# Reading a nanobody interface, side chain by side chain

A tyrosine on a surface loop stands out at this site, offering a broad aromatic face among glutamates, glutamines and small hydrophobic residues. It belongs to the target, a gamma-glutamylcyclotransferase from Burkholderiales, possibly a single domain of the enzyme. The binder is a nanobody of 120 residues.

Target sequence: MFSSSTLRRGEANDINRLQPAPRYLGQARIGGVLYDLGPYPGLVLGGAEPVLGEVYAIAPELERQLDVIEEVAPVPSGEYARRHVELVLDGRPLRCLVYEIDPARVRGRPRITTGDWLQRR

Starting nanobody: QVKLQQSGGGLVQPGGSLRLSCAASESISKFLIVGWYRQAPGNQRELVATINLVGRTDYADSVKGRFTISRDNAKNTVYLQMNNLEPGDTAVYYCNLKRLRRRFGETDYWGQGTQVTVSS

Folding the sequences together gives this model.
Amino acid sequence: MFSSSTLRRGEANDINRLQPAPRYLGQARIGGVLYDLGPYPGLVLGGAEPVLGEVYAIAPELERQLDVIEEVAPVPSGEYARRHVELVLDGRPLRCLVYEIDPARVRGRPRITTGDWLQRR
Amino acid sequence: QVKLQQSGGGLVQPGGSLRLSCAASESISKFLIVGWYRQAPGNQRELVATINLVGRTDYADSVKGRFTISRDNAKNTVYLQMNNLEPGDTAVYYCNLKRLRRRFGETDYWGQGTQVTVSS
């Protein structure tokens, strides 16, 4: 699972506070645009711009909890969708779960030009 | 607007048992963590027990082996079975349902409280 958002270490919804605990694998960059929605970012995939995130190995039970946090389950809100991206971490190719915001929800919102939620200033 | 209705509680002798219930007005399957807290006079509210969406439990050391939390998603109800009660368990008990969402962060829903009194 790839997180560029408030699920990152030390953030409001830090994934490490959940059970069963994830295993941190490292940082990676993927192609996309990160938008500033105020208290949280939104990721739109695609393009050449890098977005920095944290990569975690997660158990299926934790994946189910993340789907609830992202409002993809039990009843989808329509704001986020489950996607999979391919990325390279420490020379290893990985296929990672990521939650993409509906592009309509970021209309008129500022871009985080650093590609890093933690450096959004 | 989630409403929580607590039931159970009351006066019991040391060594006795009580079962607390907390019925929610909406499905509890969307709450990542549900739990019970208690507050004795003059003290801060303290955690007693939690159970998460996938059934993992956590208990305060003072109640381990005596209390059991459970959730019944079909009945939208959370339970606390309290056995071998001690005078130190005397408190107002509150159920808590915790929802975590990316957009709104953490939201807590609290029951109205129920008095548990353990005395000879």

Numbering runs sequentially along each chain and follows no antibody scheme. Every structure here is modelled, and every effect is computed from the modelled interface rather than measured.

At the start, the binder's CDR1 and CDR2 loops lie against a helical stretch of the target that includes Glu61, Gln65, Val68 and Ile69. CDR3 reaches the target's Glu70, Glu71 and that tyrosine, Tyr40. Each variant is built on the current lead, the best design so far, and compared with it.

## 1. Position 99 in CDR3

With p.Arg99Tyr, predicted binding is reduced. The binder's Arg99 only grazes the target's Glu71, and the tyrosine variant cannot be placed reliably on the target. Losing a positive charge near that carboxylate may matter, although so faint a contact explains little. The starting design remains the current lead.

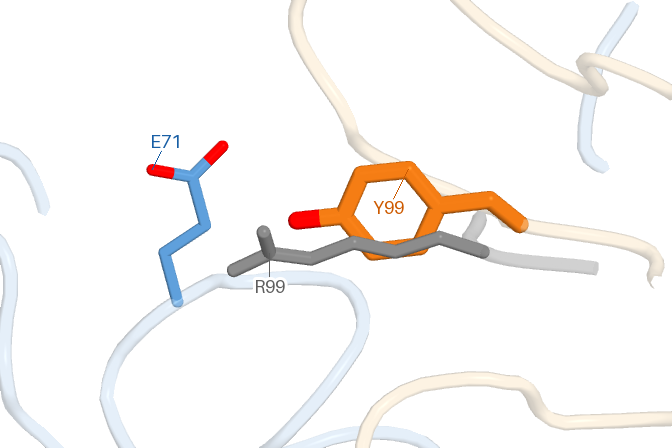
The p.Arg99Tyr substitution beside target Glu71, with the old side chain in gray, the new one in orange and target residues in blue. These views use one predicted model apiece and draw its polar contacts as dashes; the text follows the consensus of the predictions, so the two can differ.

## 2. Position 29 in CDR1

The substitution p.Ser29Glu improves predicted binding. Serine scarcely reaches the target's Pro74, whereas glutamate rests against it. Proline has no charge to pair with, so the likely benefit is reach: glutamate's methylene groups can lie along the ring. This variant becomes the current lead.

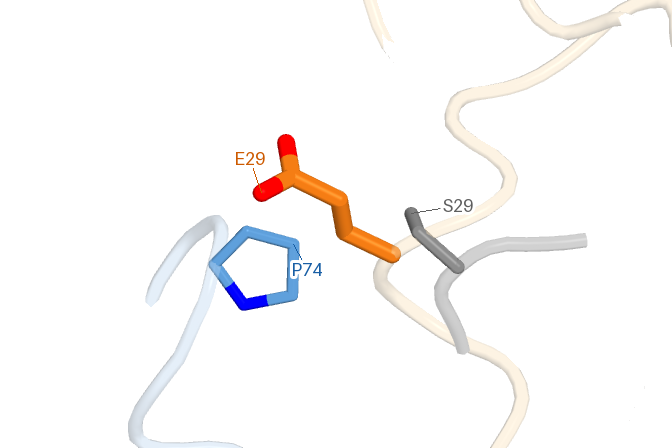
The p.Ser29Glu substitution next to target Pro74.

## 3. Positions 53 and 102

Combining p.Leu53Tyr with p.Arg102Gly makes predicted affinity fall sharply. In the current lead, CDR2's Leu53 sits against the target's Gln65 and Val68. CDR3's Arg102 hydrogen-bonds to target Ser5, forms a salt bridge with Glu70 and lies against Tyr40 and Tyr80, while its backbone pairs with that of Ile69.

Glycine removes that whole side chain, and tyrosine adds bulk beside the helix. The variant has no dependable pose, so blame cannot be apportioned. Neither substitution is kept.

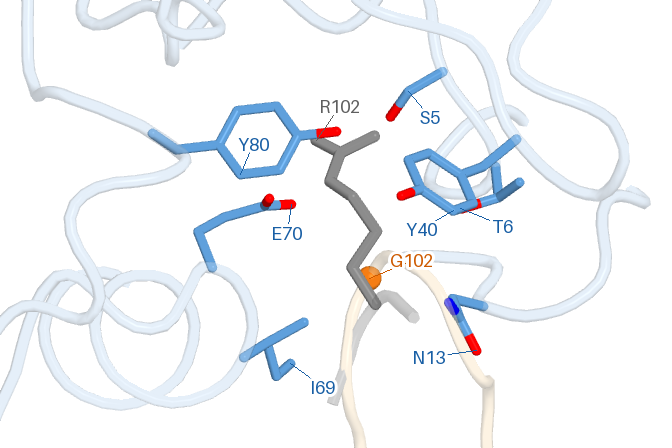
The p.Arg102Gly substitution among target residues including Tyr40, Glu70 and Tyr80.

## 4. Position 102 in CDR3

Predicted binding is greatly reduced by p.Arg102Pro, and the variant is dropped. Proline cannot supply arginine's salt bridge to target Glu70 or its hydrogen bond to Ser5. It also lacks a backbone NH and restricts the loop's shape. With no trustworthy pose to inspect, we can only infer that the loop, with its present neighbouring residues, accommodates these changes poorly.

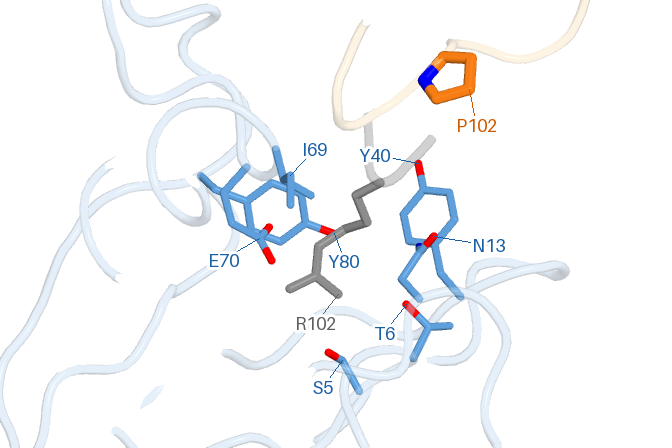
The p.Arg102Pro variant laid onto the earlier design's pose, near target Tyr40, Ile69 and Glu70.

## 5. Position 101 in CDR3

Predicted affinity falls with p.Arg101Tyr. The binder's Arg101 lies against the target's Glu71, while the tyrosine variant finds no convincing placement. A rigid ring may fit this spot less readily than a flexible chain. The current lead stands.

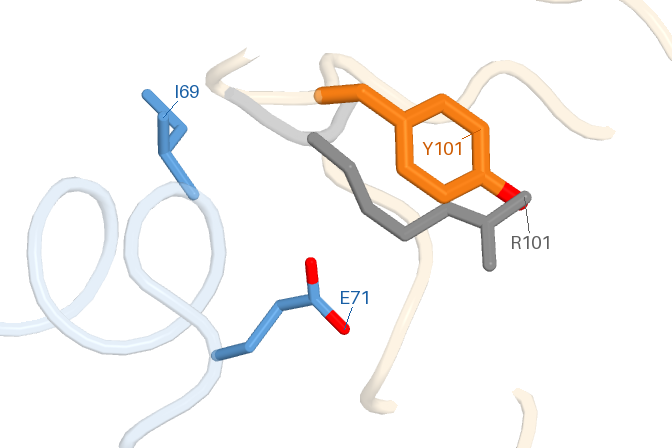
The p.Arg101Tyr substitution near target Ile69 and Glu71.

## 6. Position 101 and an indole ring

The p.Arg101Trp variant also shows reduced predicted binding and is set aside. Again the arginine's contact with target Glu71 gives way to an uncertain pose. Two aromatics with the same outcome suggest that large rings suit this position poorly, though no clash is demonstrated.

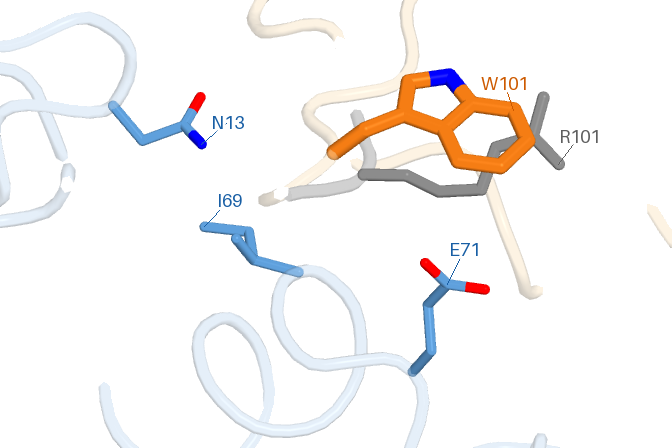
The p.Arg101Trp substitution with target Asn13, Ile69 and Glu71.

## 7. Positions 27 and 32 in CDR1

Together, p.Ser27Asp and p.Leu32Phe lower predicted affinity. The binder's Ser27 only brushes target Pro74, but Leu32 nestles against Gln65, Val68 and Ile69. Phenylalanine could be too bulky there, or aspartate's charge could disturb the loop. The unresolved pose cannot distinguish these ideas, and both substitutions are discarded.

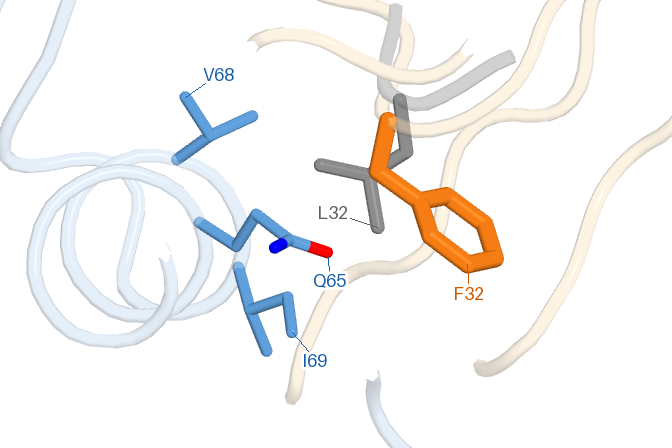
The p.Leu32Phe substitution facing target Gln65, Val68 and Ile69.

## 8. Position 100 in CDR3

After p.Leu100Tyr, predicted binding is essentially unchanged. Leucine packs against the target's Ile69, whereas tyrosine only skims Val68 and Ile69. A larger side chain does not automatically make more contact. The position seems tolerant, and the current lead keeps leucine.

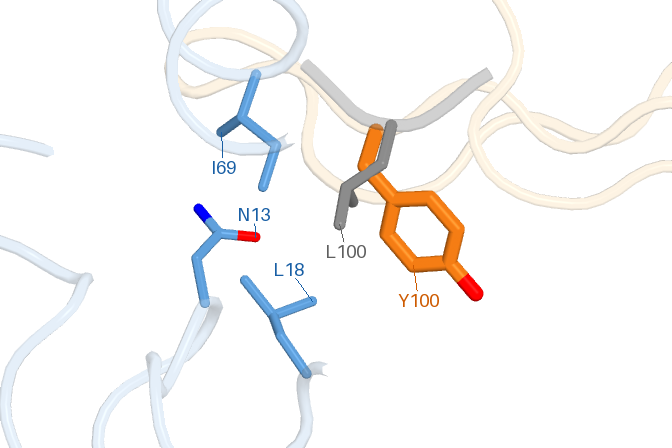
The p.Leu100Tyr substitution near target Asn13, Leu18 and Ile69.

## 9. Position 101 and glycine

With p.Arg101Gly, predicted affinity falls. Side-chain contact with target Glu71 disappears, and the glycine backbone hydrogen-bonds to target Asn13.

The effects spread along CDR3. The binder's Arg103 and Glu106 gain salt bridges to target Glu71 and Arg17, respectively, and Arg103 escapes a close approach to the like-charged binder Arg105. However, binder Arg99 loses a salt bridge to Glu71, and Arg102 loses its backbone bond to target Ile69. Glycine's flexibility plausibly lets the loop rearrange, and the new ion pairs do not compensate. The variant is not retained.

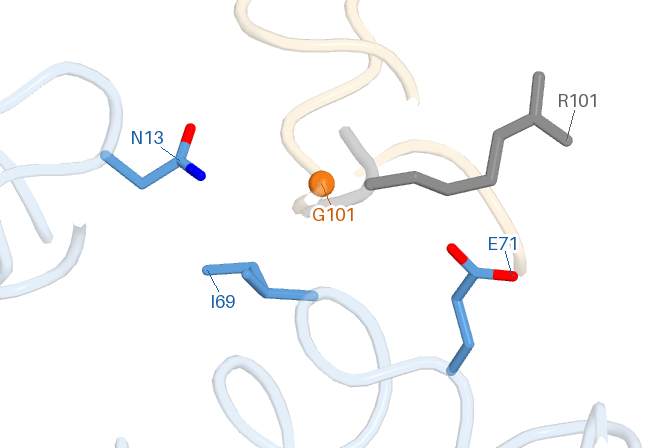
The p.Arg101Gly substitution beside target Asn13, Ile69 and Glu71.

## 10. Position 56 in CDR2

Predicted affinity rises with p.Arg56Tyr. Arginine makes only glancing contact with the target's Gln19, while tyrosine lies against both Gln19 and Pro20. Aromatic rings often stack well on proline, which may explain the gain.

Elsewhere, binder Asn52 and Arg102 gain hydrogen bonds to the backbones of target Gln19 and Pro41, respectively, and binder Arg103 forms a salt bridge with target Glu79. Part of the benefit may therefore be better overall seating. The current lead now carries Glu29 and Tyr56.

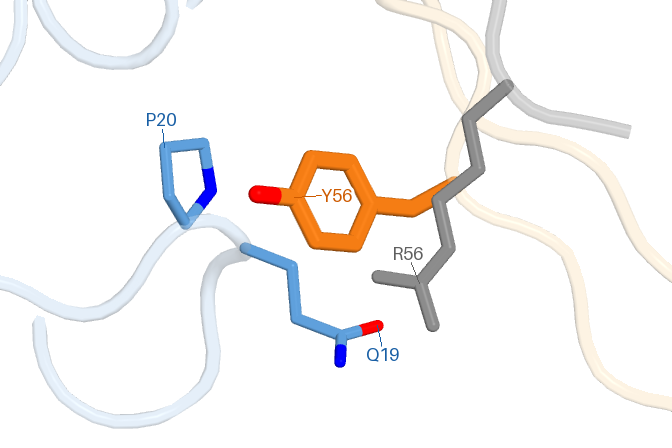
The p.Arg56Tyr substitution at target Gln19 and Pro20.

## 11. Positions 52 and 54 in CDR2

The pair p.Asn52Gln and p.Val54Thr reduces predicted binding. Gln52 preserves the hydrogen bond to the backbone of target Gln19 and adds packing there. Thr54 keeps valine's contact with target Glu61 and also meets Gln65, and binder Glu106 gains a salt bridge to target Arg17.

Yet the binder's Tyr56 comes away from target Pro20. That loss may outweigh the additions, though we cannot tell which substitution causes it. Neither goes forward.

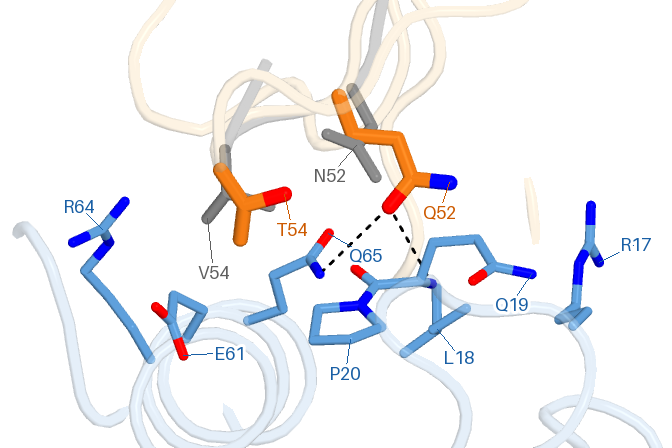
The p.Asn52Gln and p.Val54Thr substitutions near target Gln19, Pro20, Glu61 and Gln65.

## 12. Position 102 in the Tyr56 background

Applied to the updated lead, p.Arg102Pro again causes a steep fall in predicted affinity. The arginine contacts at stake now include the hydrogen bond to target Pro41, and no reliable pose emerges without them. Tyr56 does not offset the substitution, so the current lead stays.

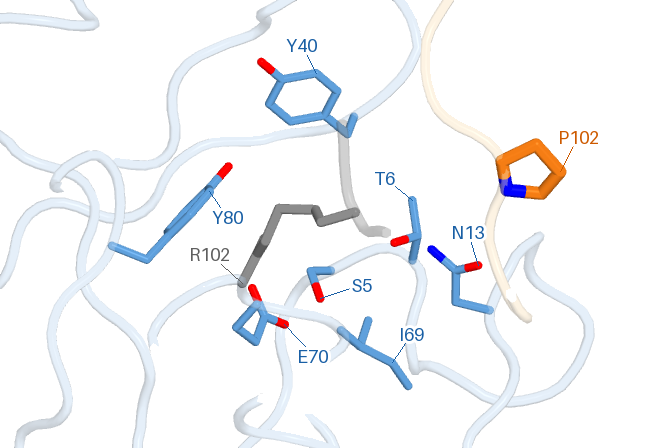
The p.Arg102Pro variant superimposed on the earlier design's pose, with target Tyr40, Glu70 and Tyr80.

## 13. Positions 29 and 102

The combination of p.Glu29Phe and p.Arg102Asn leaves predicted binding about the same. In this background, Glu29 only brushes target Arg64, Val68 and Pro74, and phenylalanine likewise grazes Val68 and Pro74. Binder Lys30 loses its packing on Pro74.

Asn102 gives up the salt bridge but hydrogen-bonds to target Thr6 and Glu70 and still meets Tyr40. A positive charge at 102 thus appears dispensable, although the two substitutions could mask each other's effects. The current lead is retained.

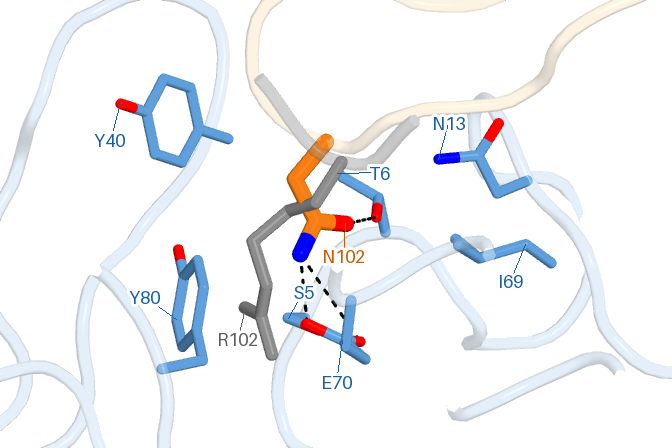
The p.Arg102Asn substitution among target residues including Thr6, Tyr40 and Glu70.

## 14. Positions 101 and 102 in CDR3

When p.Arg101Thr accompanies p.Arg102Pro, predicted binding is improved. Thr101 keeps both the packing on target Glu71 and the backbone hydrogen bond to Asn13 that Arg101 makes in this background. Pro102 gives up arginine's hydrogen bonds and salt bridge but fits against target Tyr40, Glu70 and Tyr80. Binder Lys30 and Arg103 lose their packing on target Pro74 and Glu79, respectively.

Compare variant 12, which differs only at position 101: threonine turns the proline design from a large predicted loss into a gain. Its compact, branched side chain may favor a loop shape that presents proline to the tyrosines. Threonine is not tested alone, so its independent value is unknown. Both substitutions enter the current lead.

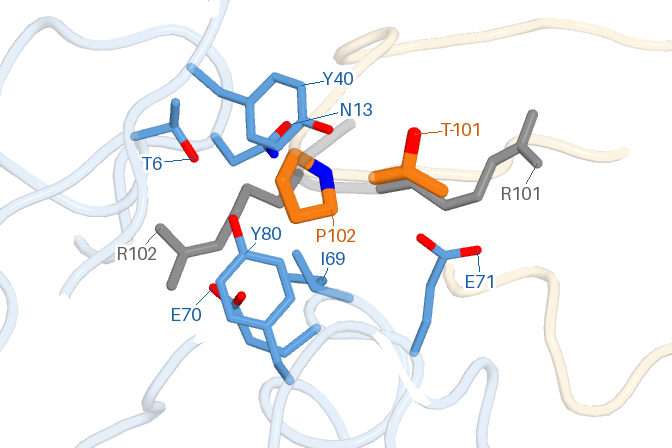
The p.Arg101Thr and p.Arg102Pro substitutions with target Asn13, Tyr40, Glu70, Glu71 and Tyr80.

## 15. Position 53 in CDR2

Predicted affinity falls markedly with p.Leu53Thr. Leucine lies along the target's Arg64 and Gln65, whereas threonine hardly reaches Gln65. Long polar side chains have nonpolar stems, and the shorter, more polar threonine probably cannot cover them. Leucine stays.

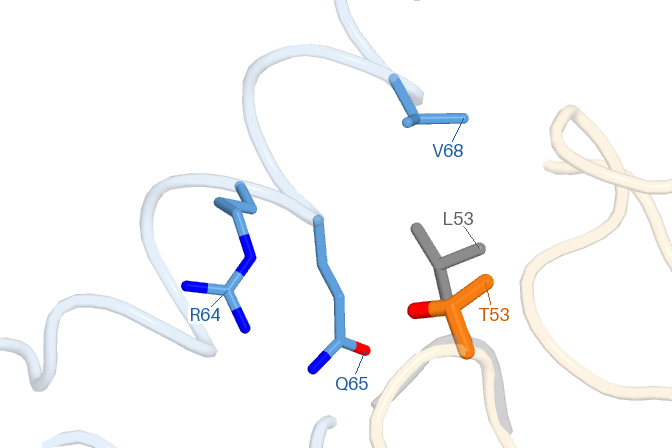
The p.Leu53Thr substitution opposite target Arg64, Gln65 and Val68.

## What the predictions favor

The best design overall is variant 14, carrying p.Ser29Glu, p.Arg56Tyr, p.Arg101Thr and p.Arg102Pro. Its predicted binding is greatly improved over the start, and its interface is modelled with confidence.

Final nanobody: QVKLQQSGGGLVQPGGSLRLSCAASESIEKFLIVGWYRQAPGNQRELVATINLVGYTDYADSVKGRFTISRDNAKNTVYLQMNNLEPGDTAVYYCNLKRLTPRFGETDYWGQGTQVTVSS

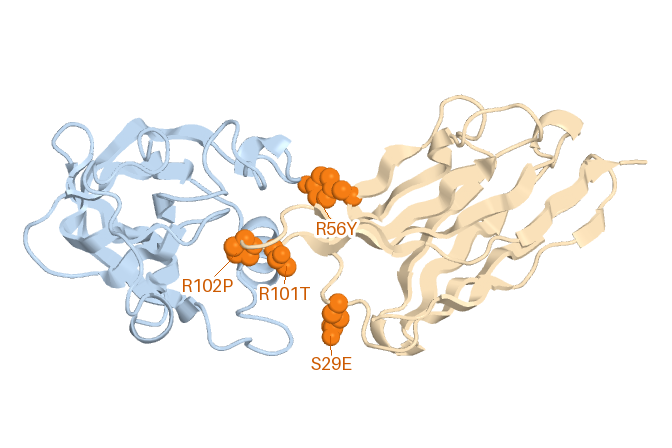
The whole final complex, with the target pale blue, the binder pale orange and side chains that differ from the start shown as orange spheres.

Along the target's helical stretch, the predictions favor medium-sized aliphatic side chains: binder Leu32 against Gln65, Val68 and Ile69, and Leu53 against Arg64 and Gln65, with Val54 nearby at Glu61. The target's prolines suit side chains with enough reach to lie against them, namely binder Glu29 at Pro74 and Tyr56 at Pro20. Binder Asn52 adds a hydrogen bond to the target backbone at Gln19.

In CDR3, the favored arrangement keeps Arg99 paired with target Glu71 and Leu100 against target Ile69, though tyrosine is tolerated at 100. Thr101 and Pro102 belong together, placing the proline ring against target Tyr40 and Tyr80, with binder Arg103 also resting on Tyr40.

The predictions argue against tyrosine at binder position 99, large aromatics or glycine at 101, threonine at 53, and proline at 102 while arginine remains at 101. Above all, they favor close packing and compatible neighbouring residues over simply adding bulk or salt bridges.